# Shaping a nanobody against a Streptomyces thymidylate kinase

How does a binder grip a surface that is greasy in one place, charged in the next, and bare backbone just beyond? That was the chemical problem on this thymidylate kinase from Streptomyces, where the site spanned helices, strands and loops. Covering nonpolar atoms releases water, but covering polar ones is costly unless they receive new partners.

Every structure here, and every effect on binding, was predicted by computation and not measured.

Target sequence: MTTARTTTLTGVLLEGLNFAGKSTTATRLTTLLRSRGTEVHSRHCHVCDTDSTHTLQRQAKASIGDSTHRPFPDPDLLRPFNATKSAQMLIDSELAADSPYTTGSHGPVLVQDRHWFTQYCNNAFFNPGEGYLSDTWARTRAPRFTLQVYLTCSPAERARRAGTREGDAHGLNAYLRAHPKGIAALDTFCIEQIVDDSSWTIVATDGRSQDDIAQQLLALFDARRDAVAA

Starting nanobody: QVQLVESGGGSVQAGGSLRLSCAASGYTDDILLMAWFRQAPGKGDERVAVIFPIFGIANYADSVKGRFTISQDNAKNTVYLQMNSLKPEDTALYYCASKGFDKGVLSNYNWGQGTQVTVSS

Predicted starting complex, target first:
Amino acid sequence: MTTARTTTLTGVLLEGLNFAGKSTTATRLTTLLRSRGTEVHSRHCHVCDTDSTHTLQRQAKASIGDSTHRPFPDPDLLRPFNATKSAQMLIDSELAADSPYTTGSHGPVLVQDRHWFTQYCNNAFFNPGEGYLSDTWARTRAPRFTLQVYLTCSPAERARRAGTREGDAHGLNAYLRAHPKGIAALDTFCIEQIVDDSSWTIVATDGRSQDDIAQQLLALFDARRDAVAA
Amino acid sequence: QVQLVESGGGSVQAGGSLRLSCAASGYTDDILLMAWFRQAPGKGDERVAVIFPIFGIANYADSVKGRFTISQDNAKNTVYLQMNSLKPEDTALYYCASKGFDKGVLSNYNWGQGTQVTVSS
Repeated sequence: MTTARTTTLTGVLLEGLNFAGKSTTATRLTTLLRSRGTEVHSRHCHVCDTDSTHTLQRQAKASIGDSTHRPFPDPDLLRPFNATKSAQMLIDSELAADSPYTTGSHGPVLVQDRHWFTQYCNNAFFNPGEGYLSDTWARTRAPRFTLQVYLTCSPAERARRAGTREGDAHGLNAYLRAHPKGIAALDTFCIEQIVDDSSWTIVATDGRSQDDIAQQLLALFDARRDAVAA
Repeated sequence: QVQLVESGGGSVQAGGSLRLSCAASGYTDDILLMAWFRQAPGKGDERVAVIFPIFGIANYADSVKGRFTISQDNAKNTVYLQMNSLKPEDTALYYCASKGFDKGVLSNYNWGQGTQVTVSS
């Protein structure tokens, strides 16, 4: 019996906090898939490109001003952002049920850099019991991906990467960058939500090249895709 | 490969204290977390405490919060569970577990053999 309760998208979801290596890994994985003739769509933040999801993205980004002097955690700072992003994720998740990525082996492969999971964790961490992405929704309604990956790195490696890279100028990313111990707490919180969930693969990026990580993820994606087709 | 050996179990009266130890040996460089689990008679496994050594963060089950403390001694590759204000409900087989990265991917748990804790009323 095919369940109609949860949408499964053919692709790889890459989640993780800043400086974990998501965007570089997404780029490398996309290149690998395309080099073997796969039609690949590479997306960031939302699966579906609509006026409503763009508007909510802009509103969420604008809801956090100068945040570098705020304490950690600051639920009041994060509440309007989390409410707006949670709405965006609900809308996008419903639209994704009609996306080309639901057609299985005959459609394009999605490489998704961030979606619902980090936003769910952000909401649960800063504004528990509030917003649209409830624990029940996450378990029963959130879209699934063929391969779901959480990328992490040690606090020392994250600090090193932050010091060698142009930082975010505003919003949530600037807030988290101002609080290295806060990022570690949030990263641990995210990991704890999925550490015992076999549908998630947790990957450490310390000391690894992006090409090696992308090759490993490609092999895992193929293995997961083969298991579904059987 | 990580090997875990527990010690420190035993019998104690309600209100008493015990300190469990978990010594890790073998390849310990990629450990993400170490945890204490317990299995009481007729019940499933419960993770009572976890420590993430690289992050310096510990978390606890509600049933033991405020009474149990997980800590580590990096020089000895040892994790401890200090159990205070023990209750008969804490009677269980306590066992240590770890998860680490294998070729960059988080592995399944490695388990110790367990140590019995018995709390008499």

Residues are numbered sequentially along each chain, without an antibody numbering scheme. At the start, the nanobody's CDR2 loop lay against the target's helices, while its framework Arg47 formed a salt bridge with target Glu192. CDR3 paired its backbone with the target strand carrying Ile202 and Ala204, and also reached the loop at Val195 and Asp196.

## 1. Val105 to Ile

The first mutation, Val105 to Ile in CDR3, came out far behind the starting design in the prediction. Valine had only grazed the target's Thr201, Ile202, Val203 and Gln216. With isoleucine, no reliable binding position emerged, so there were no new contacts to explain the drop. We kept the starting design.

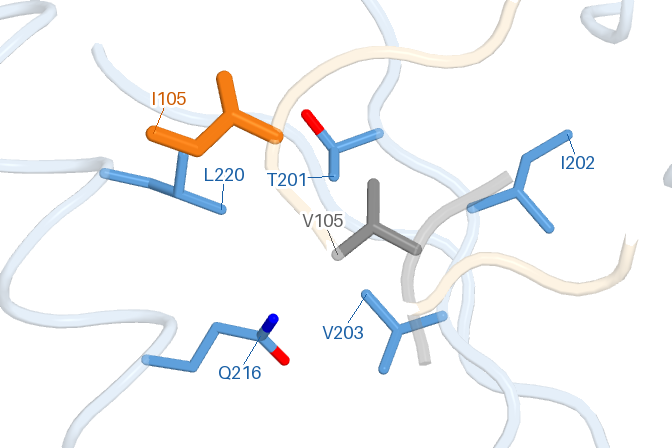
Val105 to Ile, overlaid on the starting design's pose near target residues 201 to 203, Gln216 and Leu220, with the old side chain gray, the new one orange and the target's residues blue. Each close-up shows one of several predicted models, with close polar atoms joined by dashes; some don't hold up in repeat predictions, and the text doesn't count them.

## 2. Ile54 to Asp

Changing Ile54 to Asp in CDR2 put the design ahead in the prediction. Isoleucine had rested on target Ser154 and Pro155, whereas aspartate only brushed the proline. Elsewhere, binder Leu32 gained contact with Ile191, and binder Phe55 with Thr188. Perhaps this position preferred a polar group that could face water, letting its neighbors settle. This became the best design so far.

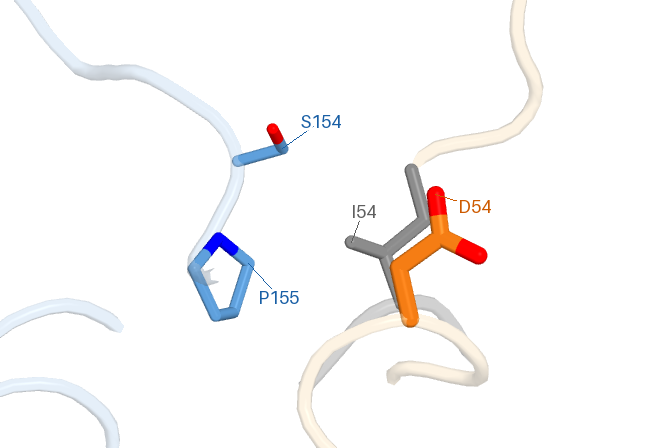
Ile54 to Asp beside target Ser154 and Pro155.

## 3. Lys103 to Gly

Lys103 to Gly, in CDR3, came out level with the best design so far. Both residues hydrogen-bonded to target Gln216 through their backbone, which likely made the side chain dispensable. Binder Val105 picked up packing on Thr201 without evident benefit, and lysine stayed.

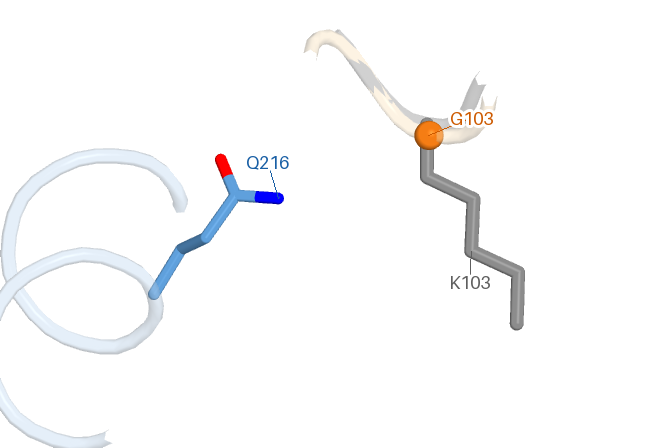
Lys103 to Gly near target Gln216.

## 4. Phe55 to Thr

With Phe55 to Thr in CDR2, the prediction moved ahead. The ring had covered target Pro155, Ala184, Asp187 and Thr188, while threonine made only glancing contact and no longer reached Asp187. Binder Arg47 gained a salt bridge to Asp196, although Leu32 lost its packing on Ile191 and Phe52 its packing on Glu192.

Why might less contact help? One possibility is that the ring had screened the charged Asp187 from water without offering it a partner. The new salt bridge may also have contributed. We carried Thr55 forward alongside Asp54.

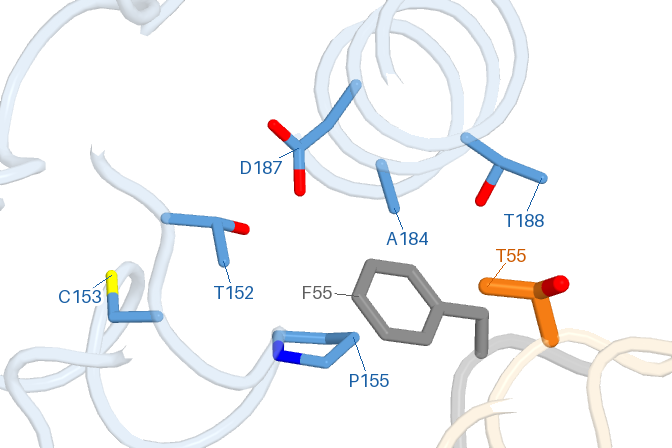
Phe55 to Thr among target residues including Pro155, Ala184, Asp187 and Thr188.

## 5. Thr28 to Val

Thr28 to Val, in CDR1, left the prediction about where it was. Neither residue made lasting contact with the target, so exchanging a hydroxyl for a methyl probably went unnoticed at the interface. Threonine remained.

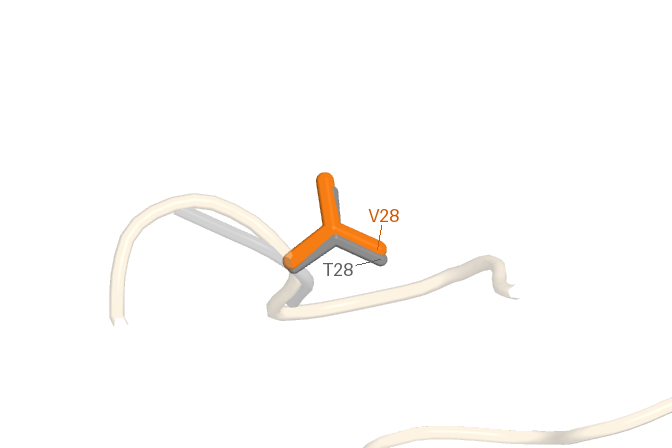
Thr28 to Val, with no target residue close enough to be drawn.

## 6. Asp54 to Glu

Lengthening Asp54 to Glu came out neither ahead nor behind. Glutamate packed on target Pro155, which aspartate had merely brushed, and binder Leu33 gained contact with Val195. Since isoleucine had also packed on that proline, the two acids suggested that polarity or charge mattered more here than reach. We kept aspartate.

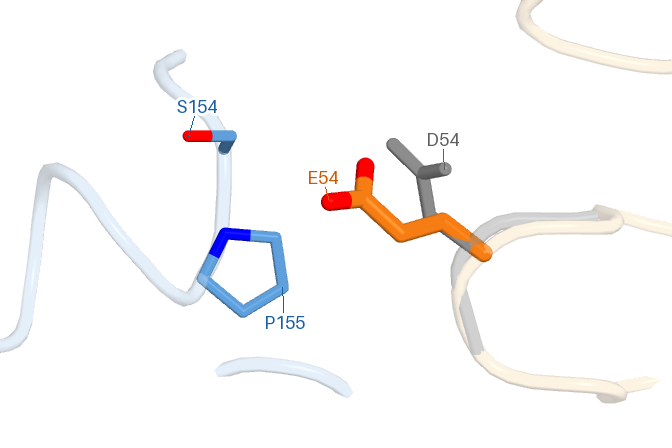
Asp54 to Glu beside target Ser154 and Pro155.

## 7. Phe52 to Leu

The design with Phe52 to Leu, in CDR2, fell behind in the prediction. Both side chains packed on target Thr188, so the contacts alone did not explain the loss. A flat ring may have fitted the helix surface, or supported the binder's loop, better than a branched chain. Phenylalanine stayed.

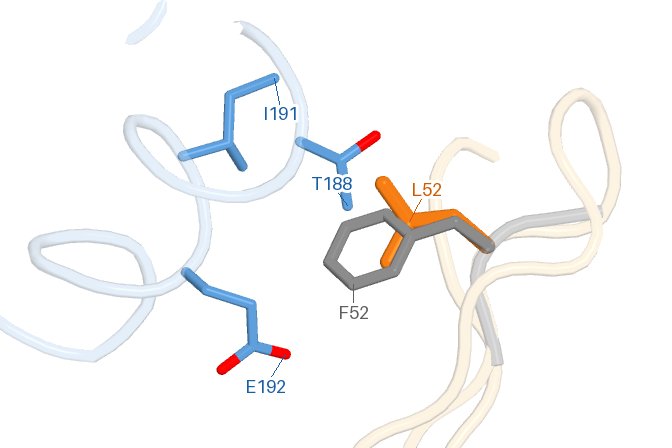
Phe52 to Leu facing target Thr188, Ile191 and Glu192.

## 8. Lys103 to Trp

Lys103 to Trp made no appreciable difference to the prediction. The backbone hydrogen bond to target Gln216 persisted, and the large ring found nothing new to lean on. As with glycine, the backbone appeared to do the work, and we retained lysine.

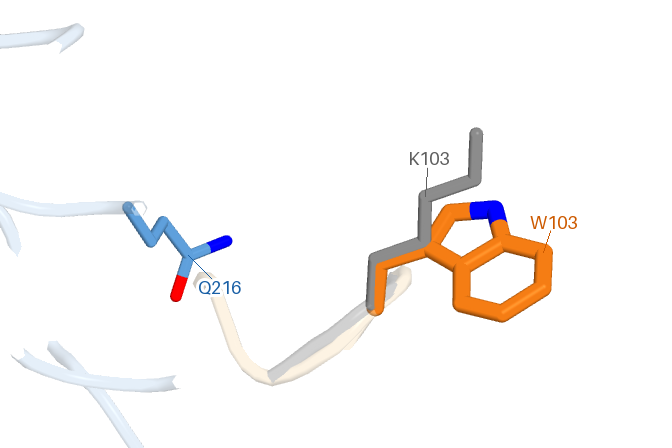
Lys103 to Trp near target Gln216.

## 9. Val105 to Ile

Val105 to Ile, now on the design carrying Asp54 and Thr55, came out even with the best design so far. Valine had packed on target Gln216. Isoleucine reached Thr201 as well, and binder Phe52 regained contact with Glu192.

The failure in step 1 therefore could not simply mean that isoleucine was too large. The revised CDR2 may have made the predicted pose more tolerant. With nothing gained, valine stayed.

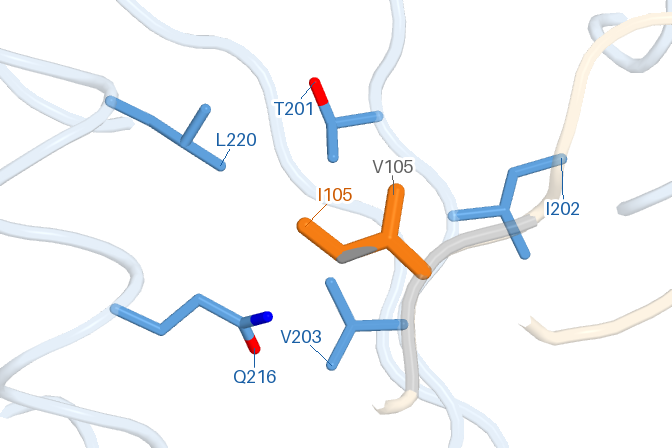
Val105 to Ile near target Thr201, Ile202, Val203, Gln216 and Leu220.

## 10. Phe101 to Pro

Phe101 to Pro, in CDR3, came out behind in the prediction. The aromatic ring had lain across target Ile202, Val203 and Ala204, and proline reached only the alanine. New packing by binder Leu32 on Ile191 and Leu33 on Val195 did not compensate. Uncovering the nonpolar strand was a likely cost, though proline may also have constrained the loop. We kept phenylalanine.

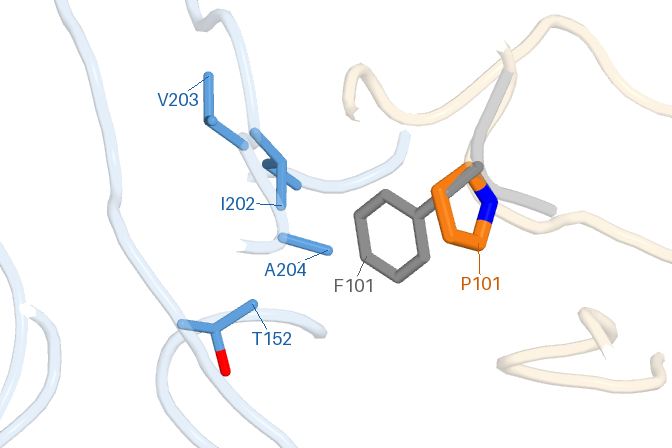
Phe101 to Pro against target Thr152, Ile202, Val203 and Ala204.

## 11. Ile57 to Val

Trimming Ile57 to Val in CDR2 left the design roughly level. Valine held on to target Thr188 but gave up Ala185. Meanwhile, binder Phe52 gained packing on Glu192 and Phe101 lost it on Val203. The reach to Ala185 seemed inessential, but isoleucine remained.

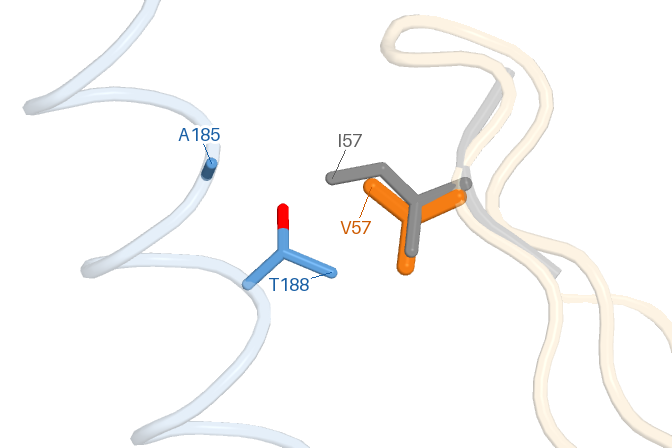
Ile57 to Val beside target Ala185 and Thr188.

## 12. Lys103 to Gly

Lys103 to Gly, this time with Thr55 present, again came out level. The backbone hydrogen bond to target Gln216 survived, reinforcing the impression that this side chain mattered little. The best design so far kept its lysine.

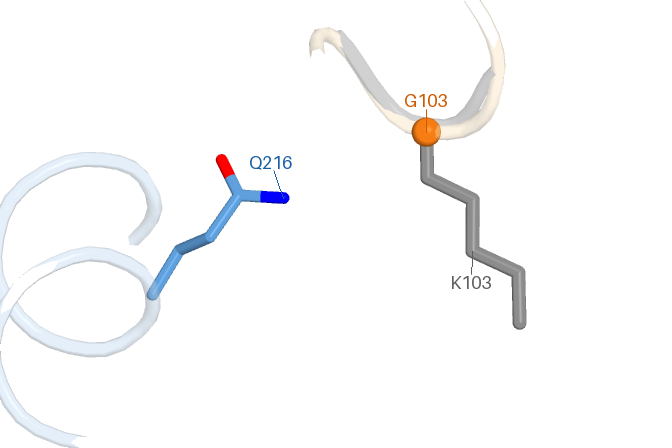
Lys103 to Gly near target Gln216.

## 13. Phe52 to Tyr

The mutation Phe52 to Tyr came out ahead in the prediction. Tyrosine preserved the packing on target Thr188, and both packed on and hydrogen-bonded to Glu192, while binder Asn59 lost its own hydrogen bond to that glutamate. Binder Thr55 gained packing on Ala184 and a hydrogen bond to Thr188, and Lys99 formed a salt bridge with Asp196.

Tyrosine plausibly suited this spot because it kept the ring that leucine lacked and added a donor for the carboxylate. This became the best design so far.

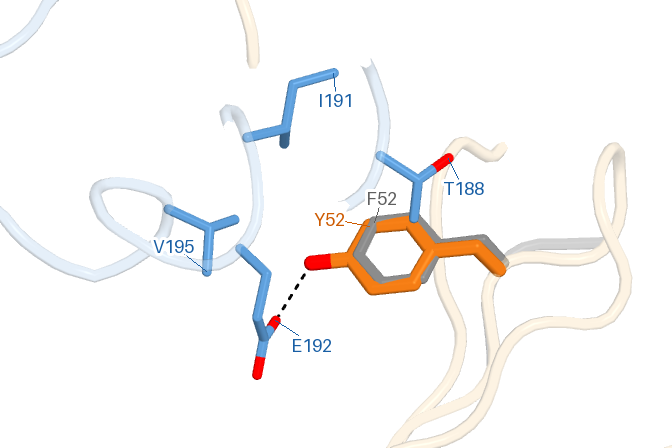
Phe52 to Tyr facing target Thr188, Ile191, Glu192 and Val195.

## 14. Val50 to Thr

Val50 to Thr, in CDR2, produced no real change in the prediction. Both residues only skimmed target Glu192, and the new hydroxyl made no bond to it. The contacts that binder Thr55 and Lys99 had gained in step 13 disappeared, hinting that they mattered less than the tyrosine's own. We kept valine.

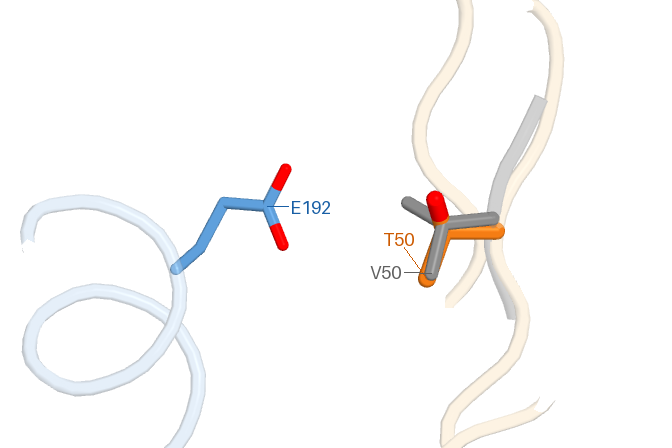
Val50 to Thr near target Glu192.

## The resulting design

The best design overall combined Phe52 to Tyr, Ile54 to Asp and Phe55 to Thr, all in CDR2. It came out far ahead of the start in the prediction, with a confidently modelled interface.

Final nanobody: QVQLVESGGGSVQAGGSLRLSCAASGYTDDILLMAWFRQAPGKGDERVAVIYPDTGIANYADSVKGRFTISQDNAKNTVYLQMNSLKPEDTALYYCASKGFDKGVLSNYNWGQGTQVTVSS

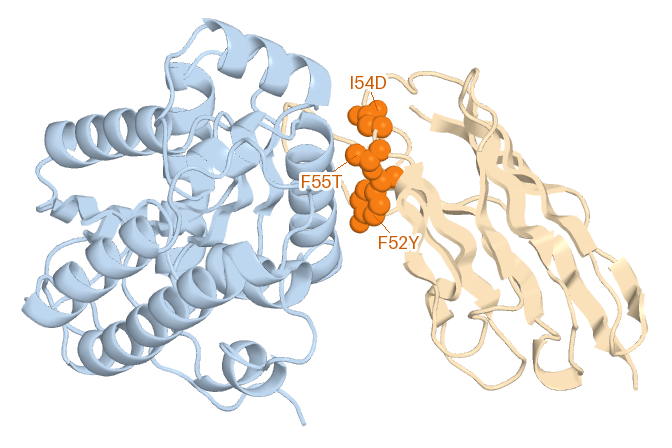
The final complex, with the target pale blue, the binder pale orange and the side chains that differ from the start shown as orange spheres.

## What this target wants from a binder

Along the target's strand, the predictions favored a broad nonpolar side chain, binder Phe101, over Ile202 to Ala204. Beside it, binder Gly104 and Leu106 made backbone hydrogen bonds to Ala204 and Ile202. The target's acids, Glu192 and Asp196, were met by positive charges and hydrogen-bond donors from binder Arg47, Lys99 and Tyr109. Those backbone and polar partners were never mutated, so their importance was inferred from the structures alone.

On the helices, the predictions favored tyrosine at binder position 52, packing on Thr188 and bonding to Glu192. They preferred an acid at 54 and the small, polar threonine at 55, while either isoleucine or valine served at 57. Position 103 appeared to need only its backbone.

The predictions argued against losing the ring at 52 or 101, and against large greasy side chains at 54 and 55. Extra bulk at 105 brought no gain and once cost the design its pose. On this surface, matching the local chemistry appeared to count for more than simply adding contact.